# Recognition of a strand edge in a carboxypeptidase regulatory-like domain

The target was a Bacteroidota protein containing a carboxypeptidase regulatory-like domain, and the sequence used may represent just one domain of it. The site lay mostly on β-strands, where exposed backbone ran alongside aromatic, polar and charged side chains. All structures and binding outcomes described here were computational estimates, and none was measured.

Target sequence: MTDLRSMWWLSMLLCCSWFGCSDDPPVDDDFHASEDYNRSIQVEVKHLYDMSTAADSLLTDVTILLFEDRDNFAFGGYPDAFRITDTTGKASFEFLSGSYYWIRATHPLLGELEDSVSTPANTLSFVFLTYF

Starting minibinder, 91 residues: DRERHRHRRVEIDAEIPRRDATDALAEIFRRVRLLVRRGHSVRLRVRIVDDDGEEEYEYLIRANGSAVMRDPRGRTMRFDIRNGFQAPLLR

Co-folded model of the target and the binder:
């Protein structure tokens, strides 16, 4: 607990020394947020089947659902997009318009995982899901 | 037990061809996530290279998951790795 607060302070100092700017969030004026559908997510799914050795394998055939609406996610509404992981354990979503997504992954044998991701404009967001 | 060991900054430098950037970044970010979960902070420098030159991105990632990325023009983006790792859209 205390260490996290100390790191937070140090992190802020490092950011300030770089630019002479304050520790502002993304500079909206300089980073013009595109209104375009230029947001992407790559989801990678692994199965960690041996915790002691950290042995894992890539999971194909995992269904990944994206929900922009929290209520659709929470109460089983229709997803805004879906993909199935490929042979490399990855699913890619492109041309998204939302700034935040709830994620549900479903594997036929291993069950469900849930996560969320922020999706800033002009950005590829990476999500790593692990079944145990 | 782990907190008595060194929680040092780990430095990673990578030079990546642009055509491979998405896959390489995914691999690097996965490794960074594991390091941060062990209590390390990470300084990551990634140079994306093609025939026309190179672009350098620098990430400072704290052990608590807070992160700052600086692009080649010196602009910054803050994020928390619990909300995903962020990179510029590279194709």
């Amino acid at each position: 607990m205390t260490d996290l607060r100390s790191m937070w302070w140090l992190s802020m100092l490092l950011c300030c020394s770089w630019f002479g700017c304050s520790d502002d969030p993304p500079v909206d004026d300089d980073f013009h947020a595109s209104e375009d559908y230029n947001r992407s997510i790559q989801v990678e799914v692994k199965h960690l089947y041996d915790m002691s050795t950290a042995a894992d394998s890539l999971l194909t055939d995992v269904t990944i659902l994206l929900f922009e609406d929290r209520d659709n996610f929470a109460f089983g509404g229709y997803p805004d997009a879906f993909r199935i992981t490929d042979t490399t354990g990855k699913a890619s979503f492109e041309f998204l318009s939302g700034s935040y997504y709830w994620i549900r992954a479903t594997h036929p044998l291993l069950g469900e995982l849930e996560d969320s991701v922020s999706t800033p404009a002009n950005t590829l967001s990476f999500v790593f899901l692990t079944y145990f | 037990d782990r907190e008595r060991h060194r929680h040092r900054r780990v430095e990673i430098d990578a030079e990546i061809p642009r055509r491979d950037a998405t896959d390489a970044l995914a691999e690097i970010f996965r490794r960074v996530r594991l390091l941060v979960r062990r209590g390390h902070s990470v300084r990551l420098r990634v140079r994306i290279v093609d025939d026309d030159g190179e672009e350098e991105y620098e990430y400072l990632i704290r052990a608590n998951g807070s992160a700052v990325m600086r692009d080649p023009r010196g602009r910054t983006m803050r994020f928390d790795i619990r909300n995903g790792f962020q990179a510029p859209l590279l194709r």

The binder's sixth strand paired with the target through backbone hydrogen bonds, Phe85 to target Phe126 and Ala87 to target Leu124. Its first helix covered the target's Phe126 and Phe128 and formed salt bridges from Asp23 to target Lys90 and from Arg30 to target Glu44. Each variant carried two substitutions and was compared with the working design, the best found up to that point.

## The supporting strands and the loop beside target Ser118

The first variant combined R62E and M77A. The binder's Arg62, in its third strand, had no steady target contact, while Met77, in the fifth, grazed target Thr123. The pair was predicted to diminish binding greatly, and no reliable pose emerged. Such sparse contacts did not explain the loss, which may have arisen within the binder's own sheet.

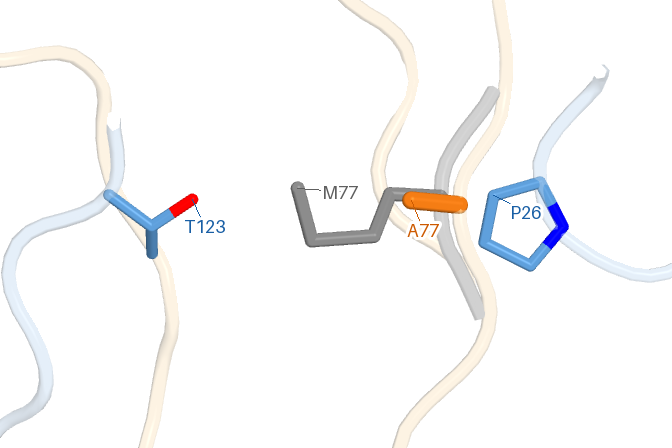
M77A, overlaid on the earlier pose, with the old side chain in gray, the new one in orange and target Pro26 and Thr123 in blue. Here and below, any dashes link polar atoms that lie close in one sampled model; a bond that most other predictions lack is treated as absent in the text.

R78P and N83H came next. Arg78, in the binder's fifth strand, made no lasting contact, whereas Asn83, in a loop, hydrogen-bonded through its backbone to target Ser118. This variant scored far below the working design and could not be placed with confidence. Proline lacks an amide hydrogen and may have disrupted the strand, though histidine could also have disturbed the loop.

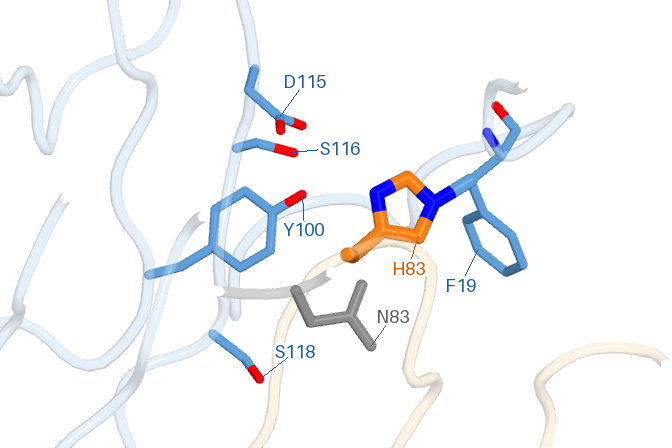
N83H with target Tyr100, Asp115, Ser116 and Ser118.

## The helix, the paired strand and the tail

R30D and A87S altered both main binding elements. On the helix, Arg30 bridged to target Glu44 and lay against target Lys46 and Phe128, despite sharing the lysine's charge; on the strand, Ala87 bonded to the backbone of target Leu124. Predicted binding fell sharply, leaving the pose uncertain. Aspartate would plausibly repel Glu44 and be too short to cover Phe128, but the serine's share was unknown.

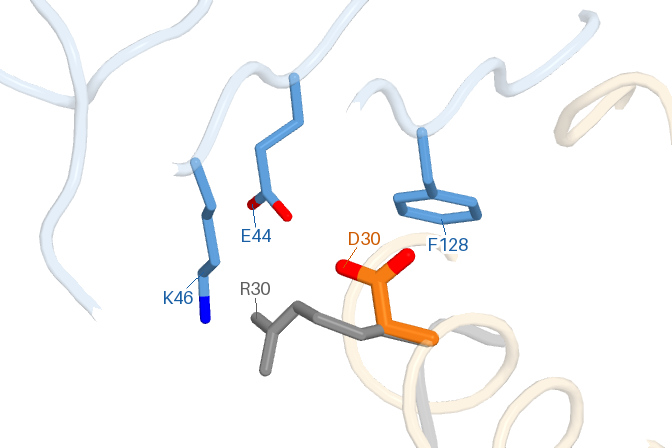
R30D, superimposed on the earlier pose, with target Glu44, Lys46 and Phe128.

R30T changed the same arginine, alongside P88M at a tail proline that brushed target Asn122 and Leu124. The result scored far below the working design, with no dependable arrangement. Threonine is short and a poor helix former, so it may have given up the arginine's reach, while methionine may have loosened the tail.

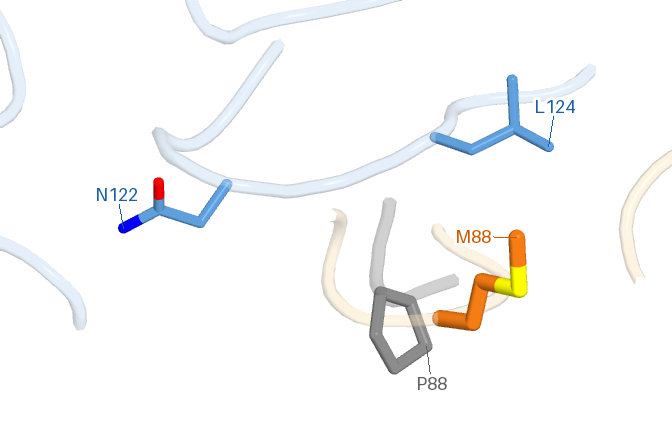
P88M near target Asn122 and Leu124.

Another variant joined T22V and L89R. The binder's Thr22 rested on target Phe126, and Leu89 nestled among target Asn38, Asn122, Thr123 and Leu124, with a backbone hydrogen bond to Asn122. These substitutions were predicted to diminish binding severely, and no convincing complex formed. A long, charged side chain may have suited the leucine's niche poorly; valine also removed a hydroxyl from the helix.

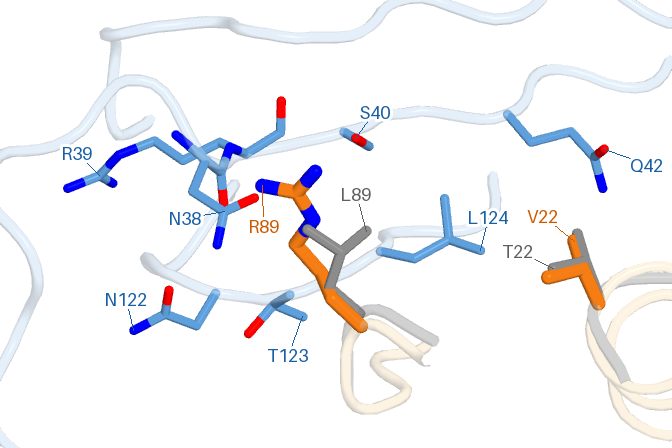
L89R and T22V, overlaid on the earlier pose, with target Asn38, Ser40, Gln42 and Asn122 to Leu124.

R75V replaced a fifth-strand arginine that only just reached target Asp30, and F85G replaced the phenylalanine that bonded to target Phe126 and leaned on target Phe128. The variant scored far lower and had no trustworthy pose. Glycine can make the same backbone bond, but its flexibility probably destabilized the paired strand.

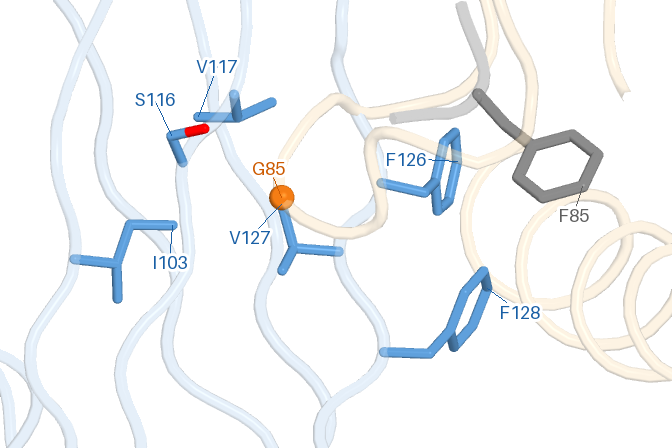
F85G, set on the earlier pose, with target Val117 and Phe126 to Phe128.

R75Y and L89F put rings in place of the arginine near target Asp30 and the leucine beside target Asn122 to Leu124. A large drop in binding was predicted, with the pose unresolved. Phenylalanine kept the nonpolar character, so shape may have mattered in this niche, unless the tyrosine was responsible.

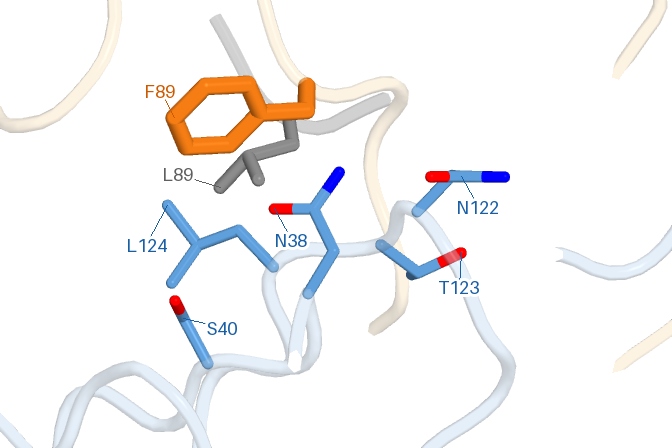
L89F, placed on the earlier pose, with target Asn38, Ser40 and Asn122 to Leu124.

L60F changed a third-strand leucine with no steady target contact, while P88R changed the proline skimming target Asn122 and Leu124. This pair scored well below the working design and found no credible placement. The contacts offered little explanation; crowding within the binder and loss of proline's rigidity were both possible.

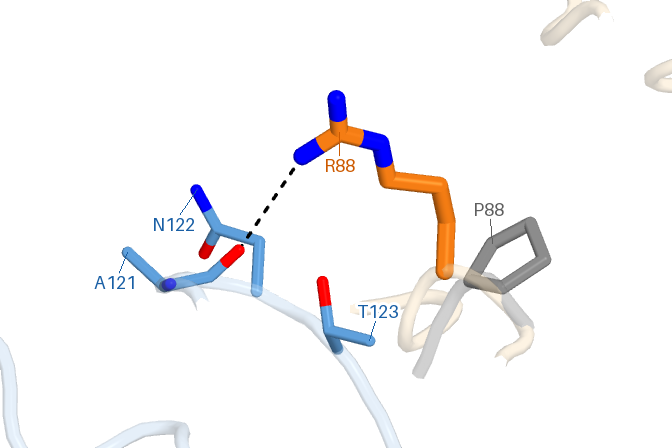
P88R with target Ala121, Asn122 and Thr123.

R78K and N83K placed lysines at the noncontacting Arg78 and at Asn83, whose backbone bonded to target Ser118. They were predicted to diminish binding greatly, again without a reliable pose. Since R78K is conservative, suspicion fell on the loop, where asparagine can adopt turn conformations less accessible to lysine or histidine. Neither substitution was tested alone.

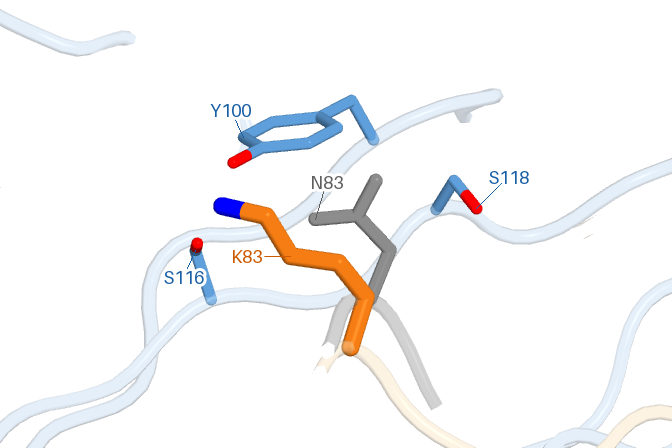
N83K beside target Tyr100, Ser116 and Ser118.

R78Y was then combined with F85M. Arg78 had no stable partner on the target, and Phe85 supplied the backbone bond to target Phe126 and a contact with target Phe128. The variant scored above the starting binder and became the working design. In a shifted pose, Met85 kept the backbone bond but not the Phe128 contact, Tyr78 remained unengaged, and the binder's Arg33 lost its hydrogen bond to the Phe128 backbone. These contacts did not account for the gain, although flexible methionine may have let the strand settle more comfortably.

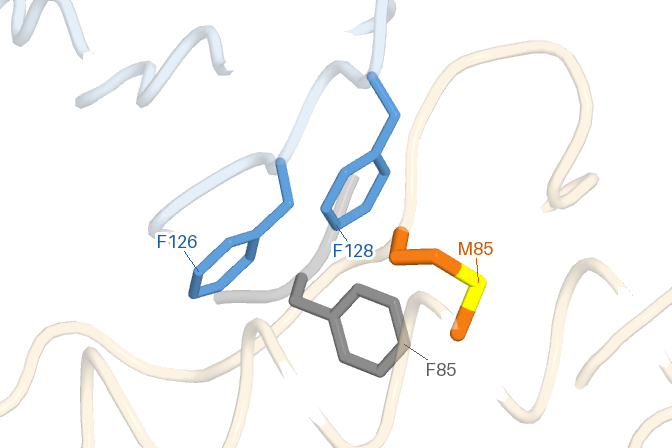
F85M with target Phe126 and Phe128.

## The helix face and the polar side of the strand

A26S and Q86H followed. The binder's Ala26 sat against target Phe126, while Gln86 hydrogen-bonded to target Ser125 and the backbone of target Ser118 and lay along Pro120 and Thr123. The pair was predicted to boost binding, and both were carried forward. Ser26 retained the Phe126 contact. His86 bonded to both target serines and stayed against Pro120 and Thr123, and the binder's Asn83 regained a backbone bond to Ser118. A compact, polar ring may have organized this patch better, though the serine could have contributed too.

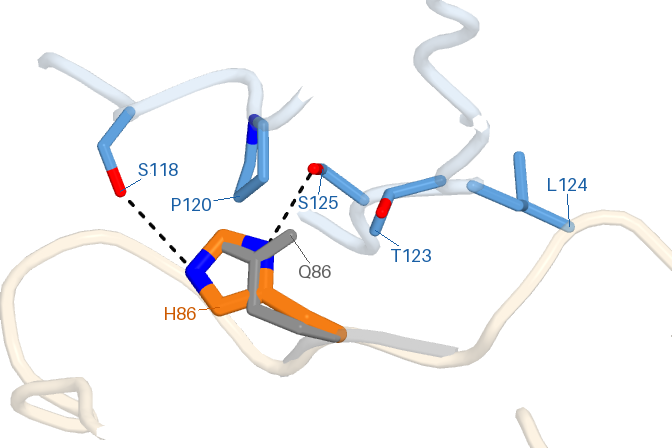
Q86H among target Ser118, Pro120, Thr123 and Ser125.

E27T removed a helix glutamate lying near the like-charged target Glu44, and L89Y replaced the leucine set against target Asn122 to Leu124. The variant scored far below the working design, with no secure pose. Any relief of repulsion was apparently outweighed. As with arginine and phenylalanine, the larger side chain at 89 may have fitted badly.

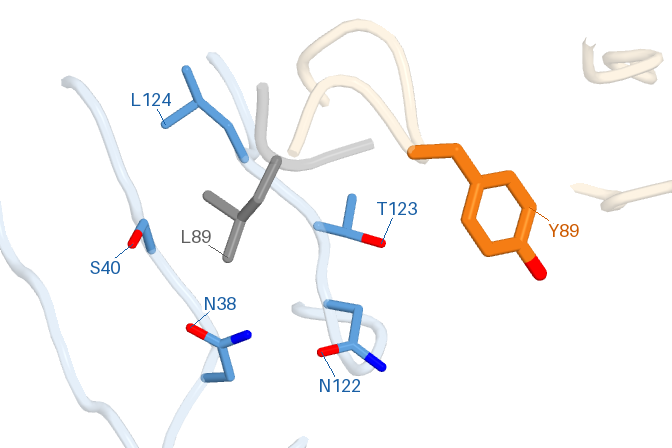
L89Y, overlaid on the earlier pose, with target Asn38, Ser40 and Asn122 to Leu124.

S26E and E27K changed helix neighbors, the serine against target Phe126 and the glutamate near target Glu44. Predicted binding was much diminished. The pose moved, and Lys27 found no steady partner. Glu26 touched target Phe126 and Phe128 and formed a salt bridge with target Lys90, but it also approached Glu44. Repulsion and added bulk probably cost more than the bridge returned.

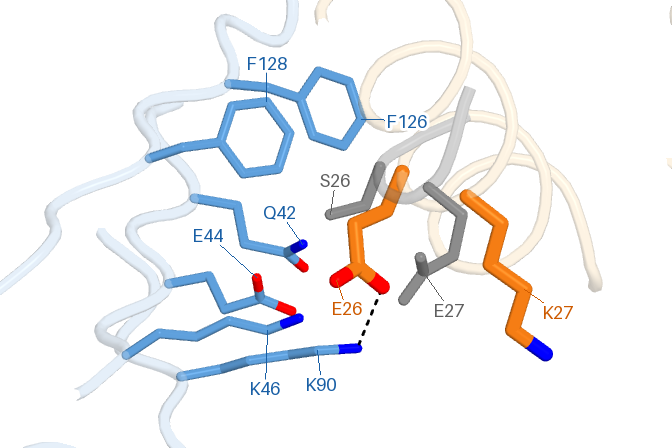
S26E and E27K with target Glu44, Lys46, Lys90, Phe126 and Phe128.

T22I and H86P replaced the threonine on target Phe126 and the histidine bonded to target Ser118 and Ser125. This variant scored far lower, and its placement was uncertain. Proline was the likelier cause, because it cannot make those side-chain bonds and tends to distort strands. However, both variants with a nonpolar residue at 22 had now fared badly.

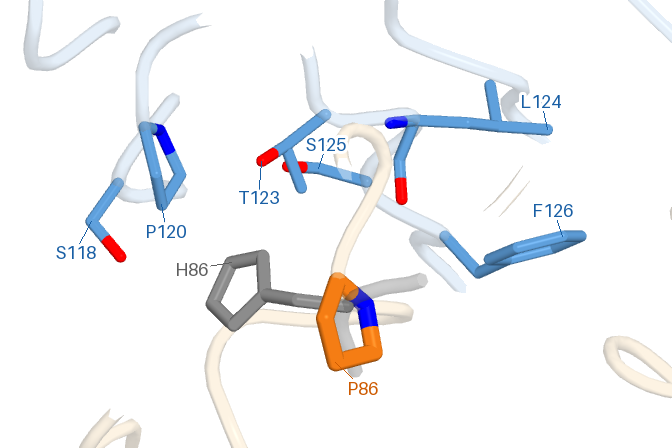
H86P, superimposed on the earlier pose, with target Ser118, Pro120, Thr123 and Ser125.

S26Y and P88F introduced aromatics at the serine facing target Phe126 and at the proline lightly touching target Asn122 to Leu124. The two were predicted to diminish binding sharply, and no reliable complex was modelled. Tyrosine, like glutamate, may have been too large where alanine and serine fitted, while losing the proline may again have unsettled the tail.

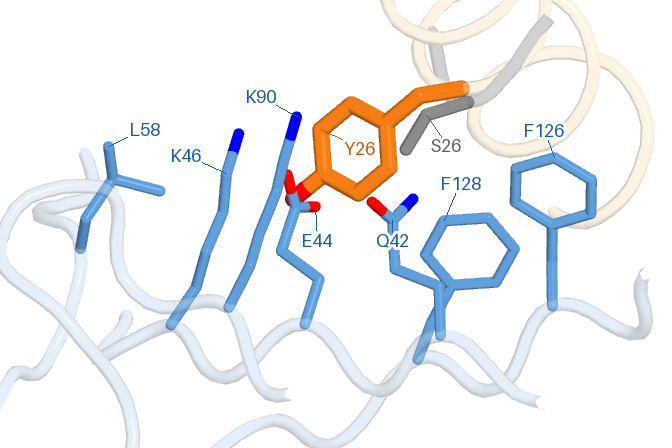
S26Y, set on the earlier pose, with target Gln42, Glu44, Lys90, Phe126 and Phe128.

## The aromatic patch and the strand edge

R30Y was paired with Y78R, a return to the original arginine. Arg30 still bridged to target Glu44 and lay against target Lys46 and Phe128, whereas Tyr78 had no steady contact. The variant scored above the working design and replaced it. Tyr30 gave up the salt bridge but kept both packing partners, and Arg78 faintly touched target Val27 and Asp28. Tyrosine plausibly offered the reach that aspartate and threonine lacked, without a positive charge beside Lys46, although its effect was not isolated.

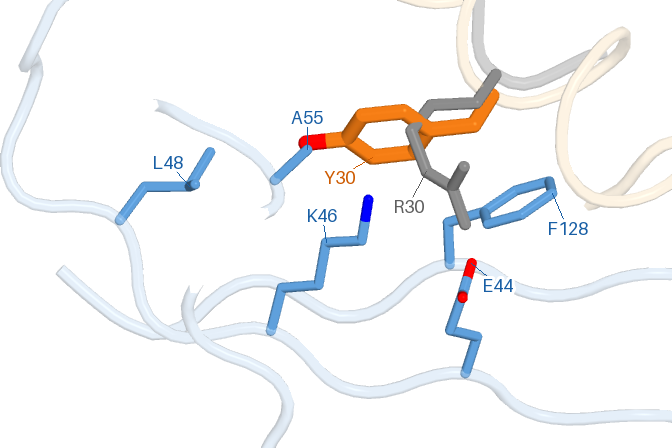
R30Y with target Glu44, Lys46, Leu48 and Phe128.

G84F and M85N altered a loop glycine that grazed target Val117 and Phe126 and the methionine bonded to the Phe126 backbone. A steep loss of binding was predicted, with no dependable pose. The turn may have needed glycine's freedom, and asparagine, like glycine at 85, supports a strand less well than methionine or phenylalanine.

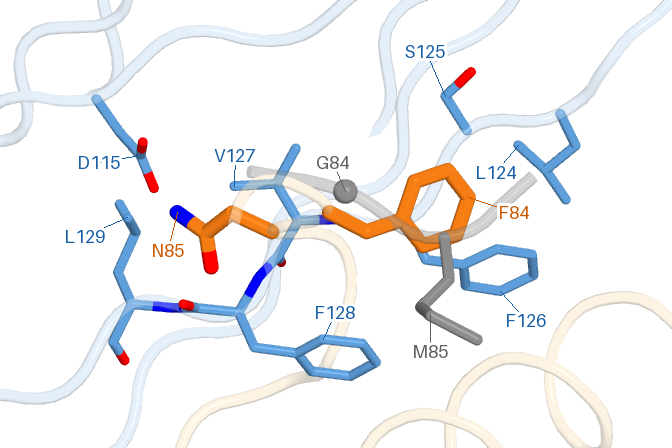
M85N and G84F, overlaid on the earlier pose, with target Asp115 and Leu124 to Leu129.

F29M replaced the helix phenylalanine lying against target Phe126 and Phe128, and R78L replaced the arginine at the fringe of target Val27 and Asp28. The pair scored below the working design. Met29 still reached both rings, but Leu78 made no steady contact and the binder's Thr22 lost touch with Phe126. Methionine may have seated the helix less firmly than an aromatic ring, though the leucine could have shared the blame.

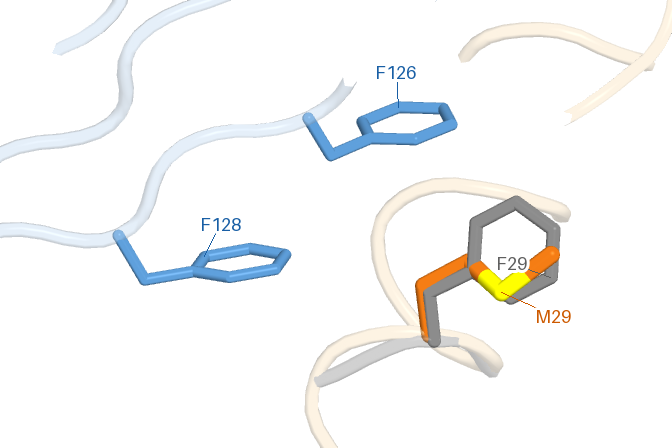
F29M, with the old binder laid onto the new pose, beside target Phe126 and Phe128.

H86Y was combined with L90I. His86 lay against target Pro120 and Thr123 and bonded to target Ser125. By this stage the binder's Leu90 had taken over from Leu89 among target Asn38 and Asn122 to Leu124, including the backbone bond to Asn122. The variant scored far below the working design. In a shifted pose, Tyr86 spread across target Val117, Ser118, Pro120, Thr123 and Ser125 and bonded to the Ser118 backbone. The binder's Ser26 gained a hydrogen bond to target Glu44, and Met85 reached target Phe128, but Ile90 lost all steady contact. Releasing the tail, whether through isoleucine's branching or tyrosine's bulk, probably outweighed these additions.

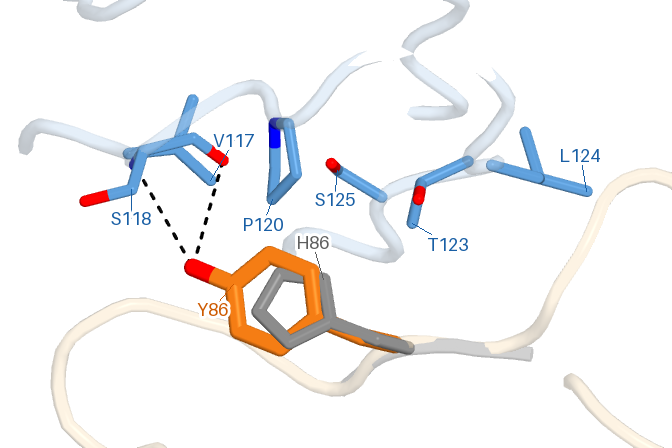
H86Y, with the old binder laid onto the new pose, among target Val117, Ser118, Pro120, Thr123 and Ser125.

## The interface as a whole

The best design carried A26S, R30Y, F85M and Q86H, with Arg78 restored. It scored far above the starting binder, and its predicted interface was confident.

Final sequence: DRERHRHRRVEIDAEIPRRDATDALSEIFYRVRLLVRRGHSVRLRVRIVDDDGEEEYEYLIRANGSAVMRDPRGRTMRFDIRNGMHAPLLR

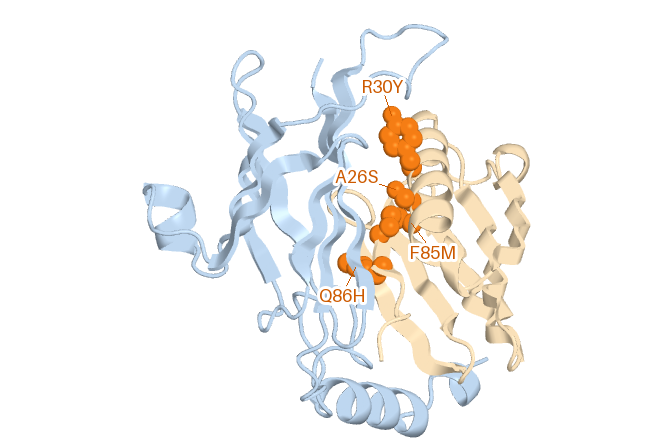
The final complex, with the target in pale blue, the binder in pale orange and side chains that differ from the start as orange spheres.

The predictions favored a binder that paired with the target's strand edge, through backbone bonds from Met85 to target Phe126 and Ala87 to target Leu124. Methionine suited position 85, and histidine suited 86, beside target Pro120, Thr123 and Ser125. In the tail, a leucine filled the niche at target Asn38 and Asn122 to Leu124, while Pro88 joined the binder's Arg75 and Met77 against target Phe31.

On the helix, the models favored covering target Phe126 and Phe128, with Thr22 and Leu25 against the first, aromatic Phe29 across both, and Tyr30 and Arg33 against the second. A small residue suited position 26, where serine hydrogen-bonded to target Gln42, and Asp23 supplied the salt bridge to target Lys90.

Since substitutions always came in pairs, the cautions were inferences. The predictions disfavored bulky residues at binder position 26, short ones at 30, proline in the strands, glycine or asparagine at 85, and replacement of Asn83, Gly84, Pro88 or the tail leucines. They also argued against bringing new negative charge near target Glu44, and against gaining contacts at the expense of the tail's hold on the target.